# Side-chain replacements in a minibinder against a bacterial metal-sensitive transcriptional regulator

The target is a metal-sensitive transcriptional regulator from bacteria.

Target sequence: MIEDIKRRALHRARILEGQMRGLEKMIENEDYCIDILTQSLSIQKSLGSLNKLLVDNHLQTHVTEMFEAGGAARETAIAELLKVFELNNNRG

Starting binder sequence: DLEDFAELLALADELEDAPAEEFEEIAEEFVRVARRSGPPARNFARTFIAMLADDVEYEEEDPEEARRKLAVLGRAQRELRRLRR

Predicted complex (target, then binder):
């Protein structure tokens, strides 16, 4: 994993951890349901931001290797890239 | 308010794809909606702006454009912090 991406991803994971603890407290306290839902949807958006970094790392570290490999390995890597693209577009 | 949060999400998506000429206007609207929203939505807005600034720093290839966007986002961050006081 690229060092800068790892550092940024760890920071975003820690943000997500805090957001989840906040959601847990809101549910335990029986806060207003719309506020709980807003917190949950905020976590979803933040997770999307983390996923973007992980996709970026995959592309930067494996794309060159993928094109140099040829044959079935290249076909597998292309299928993985298409799946990554599909997952990145489905943020719901 | 759920409608305000939905608008924030839409504006966040617009900001991620915004051309340089529209970036400041969309960011200002994002802040206006966040300012009238409840605390969970304002916390989302603050977190999103910080993550977007990090993305601009790493992904914007034109240094002048990066600087302009980061200045806009820095101002947005300051405005959102003032709401919590």
């Amino acid at each position: 994993m690229i060092e800068d991406i790892k550092r940024r991803a760890l920071h975003r994971a820690r943000i997500l951890e805090g957001q989840m603890r906040g959601l847990e407290k809101m549910i335990e306290n029986e806060d207003y349901c719309i506020d709980i839902l807003t917190q949950s949807l905020s976590i979803q958006k933040s997770l999307g931001s983390l996923n973007k970094l992980l996709v970026d790392n995959h592309l930067q570290t494996h794309v060159t290797e993928m094109f140099e490999a040829g044959g079935a390995a290249r076909e597998t890597a292309i299928a993985e890239l298409l799946k990554v693209f599909e997952l990145n577009n489905n943020r719901g | 308010d759920l409608e305000d949060f939905a608008e924030l999400l839409a504006l966040a998506d617009e900001l991620e794809d915004a051309p340089a000429e529209e970036f400041e206007e969309i960011a200002e609207e994002f802040v206006r909606v966040a300012r009238r929203s409840g605390p969970p939505a304002r916390n989302f807005a603050r977190t999103f702006i910080a993550m977007l600034a990090d993305d601009v720093e790493y992904e914007e290839e034109d240094p002048e454009e990066a600087r302009r966007k980061l200045a806009v986002l820095g101002r947005a961050q300051r405005e959102l912090r003032r709401l919590r006081r």

Every structure and every effect on binding described here is a computational prediction, not a measurement.

## F44R + D54Y

The starting design is the first reference, the design a variant has to beat. It has no reliable placement on the target, so the contacts of F44 and D54, in binder helix 3, are unknown. With arginine and tyrosine there, the variant ranks lower and is dropped. Its placement is also uncertain, leaving no structural explanation.

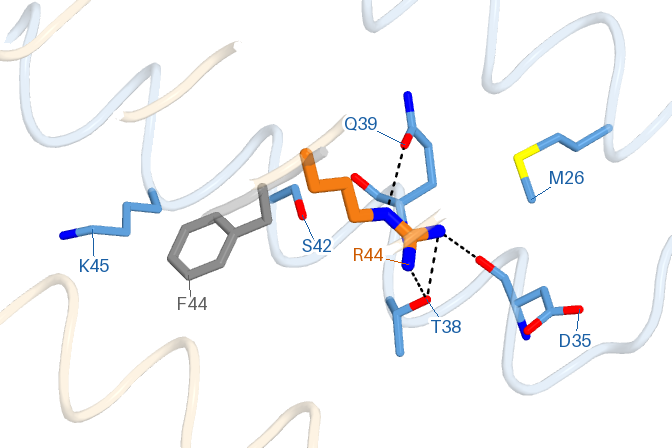
F44R with target M26, D35, T38, Q39, S42 and K45; close-ups show the old side chain in gray, the new in orange and target residues in blue. Only one of the repeated predictions is pictured each time, with dashes for its possible hydrogen bonds; only those that persist from model to model count as bonds in the text.

## A50I

Isoleucine replaces A50, another helix 3 residue without assignable contacts. The variant ranks higher and becomes the reference. The binder now adopts a defined position, with I50 grazing target H11 and I15. The larger nonpolar side chain may help seat the helix, although such light contact hardly explains the whole change.

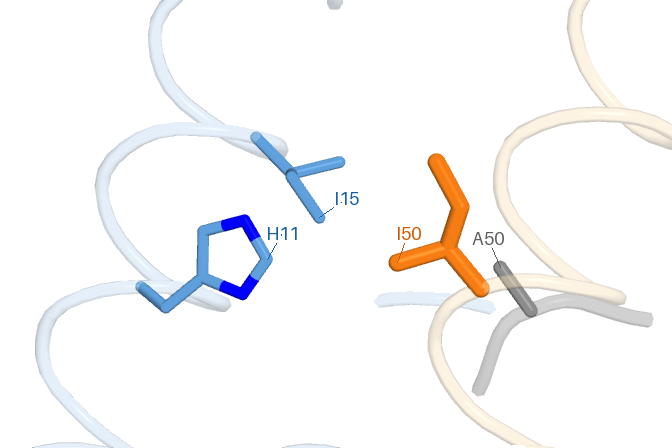
A50I with target H11 and I15.

## P40N + I50W

In binder helix 3, P40 rests against target D35 and T38, while I50 skims target H11 and I15. Replacing both is predicted to be harmless but no better, and the reference stands. W50 presses more fully on the same partners, whereas N40 only brushes target M26, D35 and T38. Binder F5 and L9 lose target S42 and K45, respectively, so gains and losses may cancel.

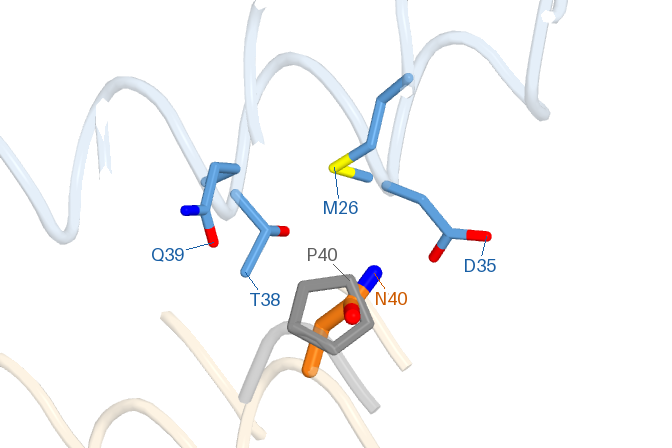
P40N with target M26, D35, T38 and Q39.

## P40H + Y58E

Histidine replaces P40 beside target D35 and T38. Glutamate replaces Y58, which lies against target D4 and R8 and hydrogen-bonds to R7. The variant comes out far behind in the prediction and has no dependable placement. Trading an aromatic ring for a negative charge near target D4 could be responsible, but so could the histidine.

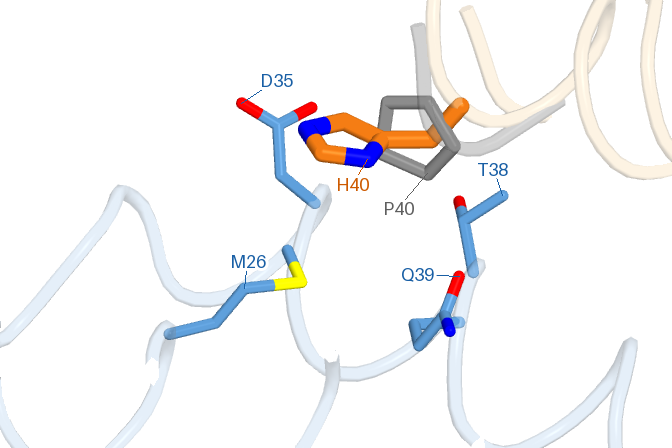
P40H with target M26, D35, T38 and Q39.

## E16W + D55Q

E16, in binder helix 1, forms a salt bridge with target K45, and D55, in helix 3, pairs with target R8, R12 and K52. Removing both charges is predicted to be severely damaging. The binder no longer settles in a defined position, plausibly because neutral side chains complement this basic surface poorly. The two effects cannot be separated here.

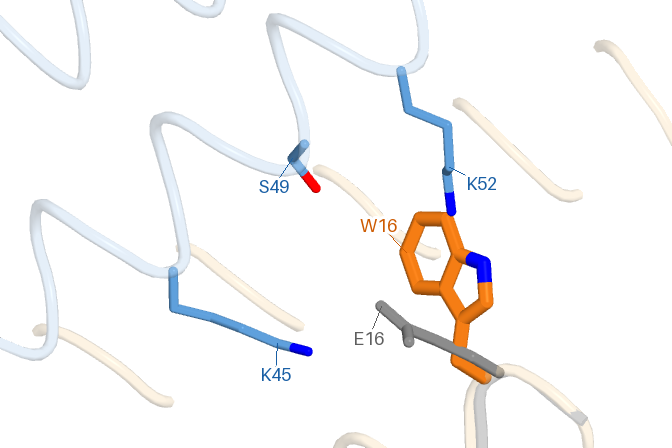
E16W overlaid on the reference pose, with target K45, S49 and K52.

## L9I

L9, in binder helix 1, leans on target K45 and is exchanged for its isomer. The variant ranks about level with the reference and is not retained. I9 keeps the contact, suggesting that either shape can cover the lysine's nonpolar stem.

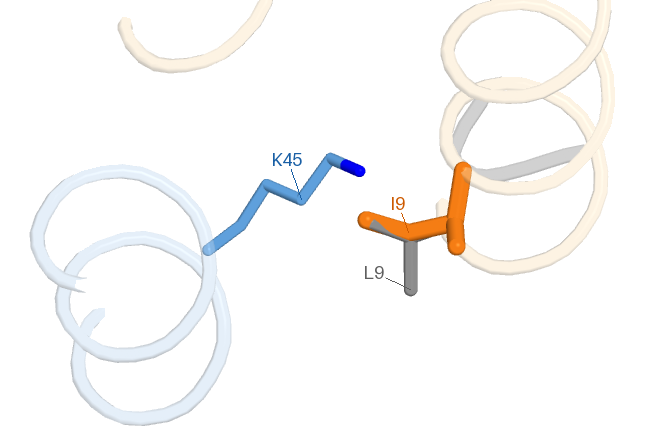
L9I with target K45.

## L9V + D13Q + Y58H

Binder L9 and D13 meet target K45 through packing and a salt bridge, respectively, while Y58 engages target D4, R7 and R8. The replacements are predicted to be tolerated, with no gain, and the reference is unchanged.

V9 still touches target K45, Q13 has no lasting contact, and H58 keeps only target R8. Binder E16 also loses its bridge to K45. Ion pairs with that lysine thus appear dispensable, which points to D55Q as the likelier problem in E16W + D55Q.

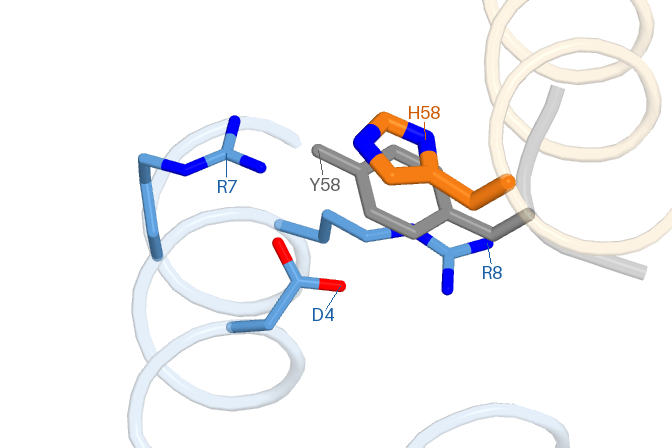
Y58H with target D4, R7 and R8.

## D54W + E59N

Binder D54 lies against target R8 and forms salt bridges with R8 and R12. Binder E59 sits near the like charge of target D56. With tryptophan and asparagine in their places, the variant ranks far lower and cannot be positioned reliably. Losing the arginine pairing probably outweighs any relief from repulsion.

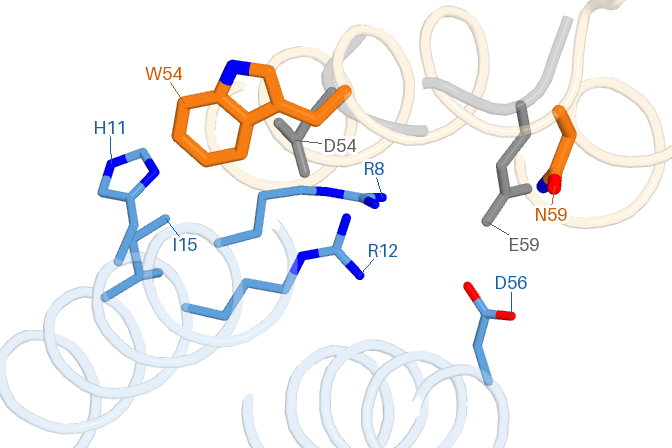
D54W + E59N overlaid on the reference pose, with target R8, H11, R12, I15 and D56.

## L9M + I50V + D54K

This variant alters L9 at target K45, shortens I50 near target H11 and I15, and reverses the charge of D54 at target R8 and R12. The combination is predicted to be very harmful, and no trustworthy complex emerges. A lysine facing arginines is the most evident liability, though the other replacements may contribute.

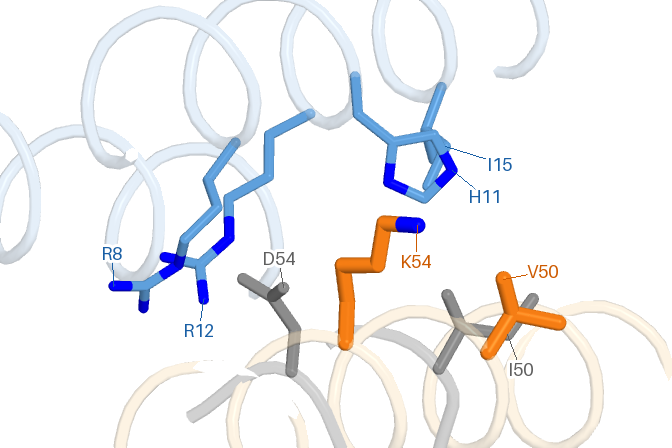
D54K and I50V with target R8, H11, R12 and I15.

## A6Q + T47D

A6, in binder helix 1, has no persistent target contact, and T47, in helix 3, rests on target I15. The variant comes out ahead in the prediction, and both replacements are carried forward. D47 stays against I15 and adds a hydrogen bond to target Q19, while Q6 remains unengaged. A carboxylate accepting a bond from the glutamine amide is the likely benefit, although T47D is not tested alone.

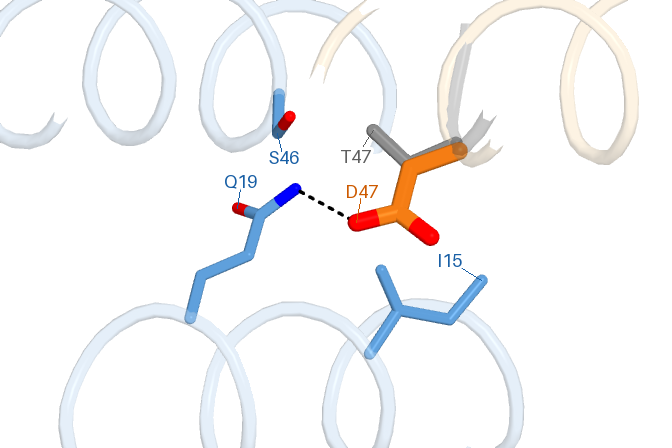
T47D with target I15, Q19 and S46.

## F5G + P40E

Glycine replaces F5, whose ring extends from binder helix 1 onto target T38, L41 and S42. Glutamate replaces P40 at target D35 and T38. Together they are predicted to be advantageous, giving a new reference.

G5 only grazes target T38, and E40 lies against target G22 and M26. Binder L9 gains target L41 and S42, and binder A12 reaches target K45. Meanwhile, binder F44 leaves K45, and binder E59 loses a salt bridge to target R8. Removing the ring may let helix 1 settle differently, but either replacement could drive the improvement.

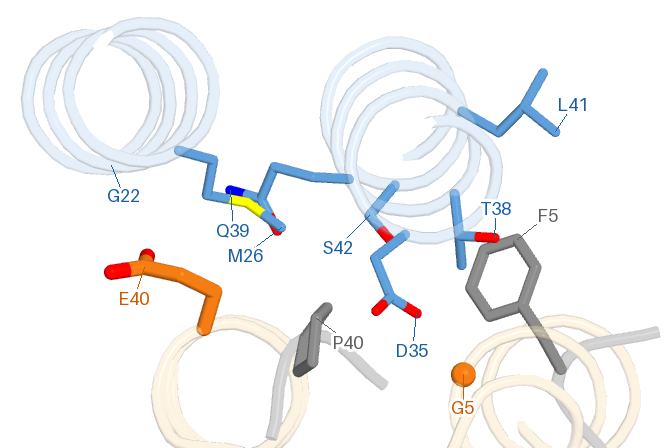
F5G + P40E with target G22, M26, D35, T38, Q39, L41 and S42.

## E16Q + M51E

Binder E16 pairs with target K45. M51, in helix 3, nestles among target R12, I15, S46 and S49, with a backbone hydrogen bond to R12. The double replacement ranks far lower, and its binding geometry is unresolved. Because the E16 bridge was lost earlier without evident cost, the likelier cause is a charge placed where methionine provided nonpolar packing.

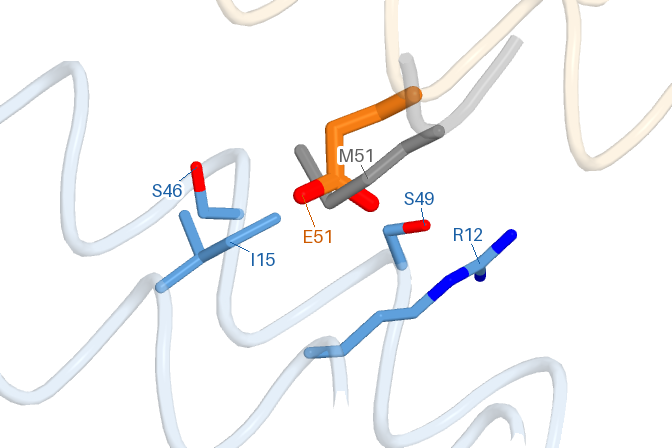
M51E with target R12, I15, S46 and S49.

## E40L + F44L + E59Q

Along binder helix 3, E40 touches target G22 and M26, F44 covers target S42, and E59 now pairs with target K52. Replacing all three puts the variant far behind in the prediction, without a credible placement. Reduced packing at position 44 or the loss of either acid could matter.

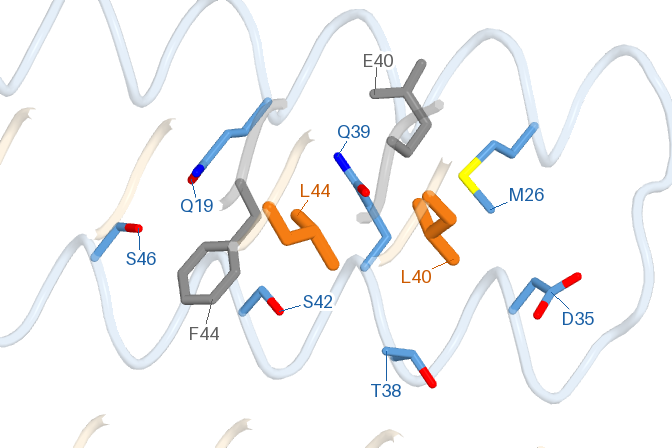
E40L and F44L with target Q19, M26, D35, T38, Q39, S42 and S46.

## E40D + D54I

Binder E40, against target G22 and M26, is shortened, and D54, paired with target R8 and R12, becomes nonpolar. These changes are predicted to be strongly damaging, and the binder's position becomes uncertain. Every variant lacking D54 ranks lower, which implicates its salt bridges, although each also carries another replacement.

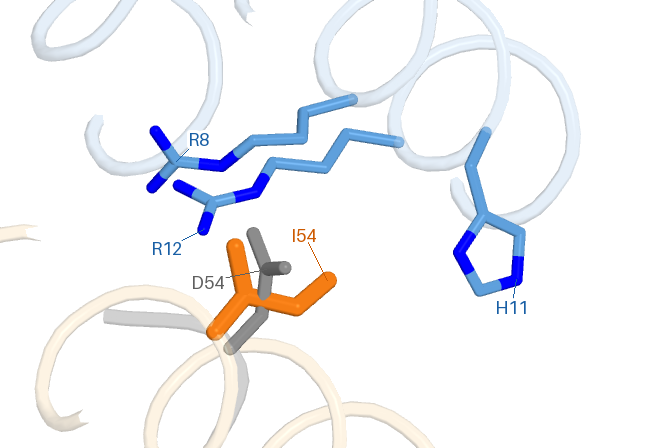
D54I overlaid on the reference pose, with target R8, H11 and R12.

## E3T + S37A + G38I

E3, S37 and G38 lie in binder loops, and none holds a steady contact with the target. The replacements are predicted to be helpful and are all kept.

I38 rests on target D35, T3 brushes target I34, D35 and T38, and A37 has no consistent partner. Binder E40 gains contact with target Q39 but also approaches the negative charge of target D31. Added packing at this edge, perhaps with the removal of an acid near D35, may account for the gain.

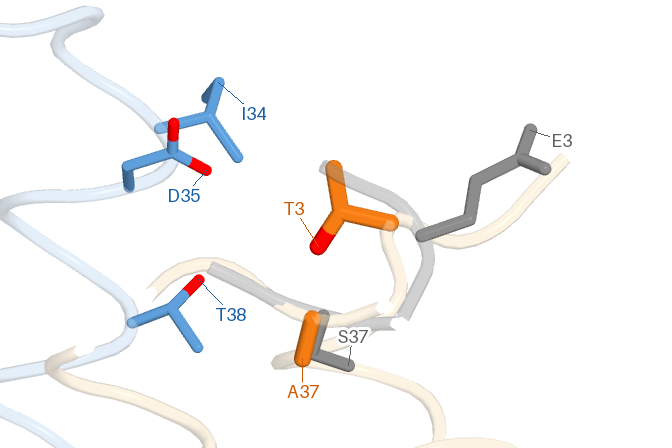
E3T and S37A with target I34, D35 and T38.

## T3L + L9Y + Y58W

Larger side chains replace T3, which skims target I34, D35 and T38; L9, which lies on target L41, S42 and K45; and Y58, which hydrogen-bonds to target R7 and rests on R8. The variant ranks much lower and is discarded. No reliable complex is available to inspect. Crowding is a plausible cause, since the replacements tolerated earlier at positions 9 and 58 added no bulk.

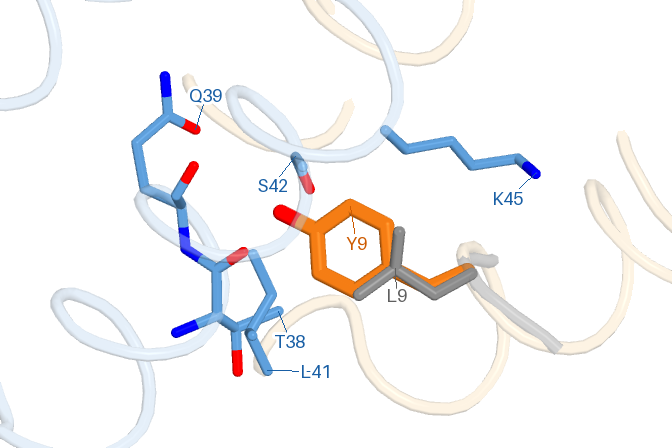
L9Y overlaid on the reference pose, with target T38, Q39, L41, S42 and K45.

## E3T + F5G + A6Q + S37A + G38I + P40E + T47D + A50I

The best design overall carries these replacements. It ranks far higher than the starting design, and its interface is predicted with confidence.

Final binder sequence: DLTDGQELLALADELEDAPAEEFEEIAEEFVRVARRAIPEARNFARDFIIMLADDVEYEEEDPEEARRKLAVLGRAQRELRRLRR

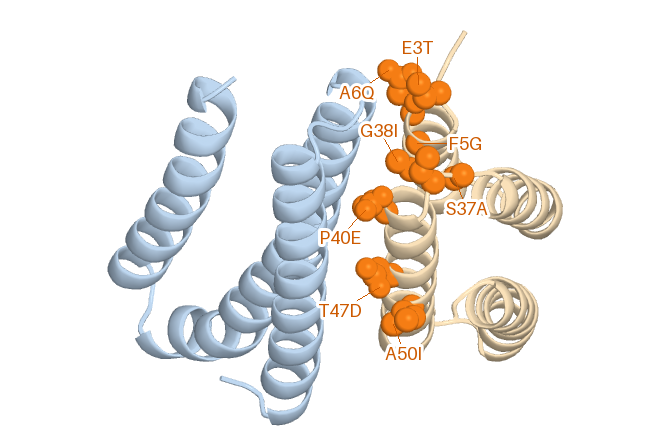
The final complex, with the target in pale blue, the binder in pale orange and side chains that differ from the start as orange spheres.

## What the target wants from a binder

The predictions favor acidic residues on binder helix 3 facing the target's basic patch. D54 and D55 pair with target R8 and R12, and D55 and E59 with target K52. Beside them, binder Y58 engages target R7 and R8, though histidine is tolerated in one combination.

Along the middle of that helix, they favor nonpolar packing: M51 against target R12, I15 and S46, F44 against target S42 and K45, and F48 against K45. Isoleucine is preferred to alanine at binder position 50, the only gain traced to a single replacement. A hydrogen-bond acceptor at position 47 appears to suit target Q19.

On binder helix 1, a medium-sized aliphatic residue at position 9 fits against target K45, with leucine also reaching L41 and S42. The ring at position 5 and the salt bridges from D13 and E16 appear expendable. At the edge of the site, the favored combinations place binder I38 on target D35, and binder E40 on target G22, M26 and Q39.

The predictions disfavor variants that remove the acid at binder position 54 or 55, put an acid at 51 or 58, replace F44, or enlarge 9 and 58 together. Each of these cautions is inferred from replacements made in combination.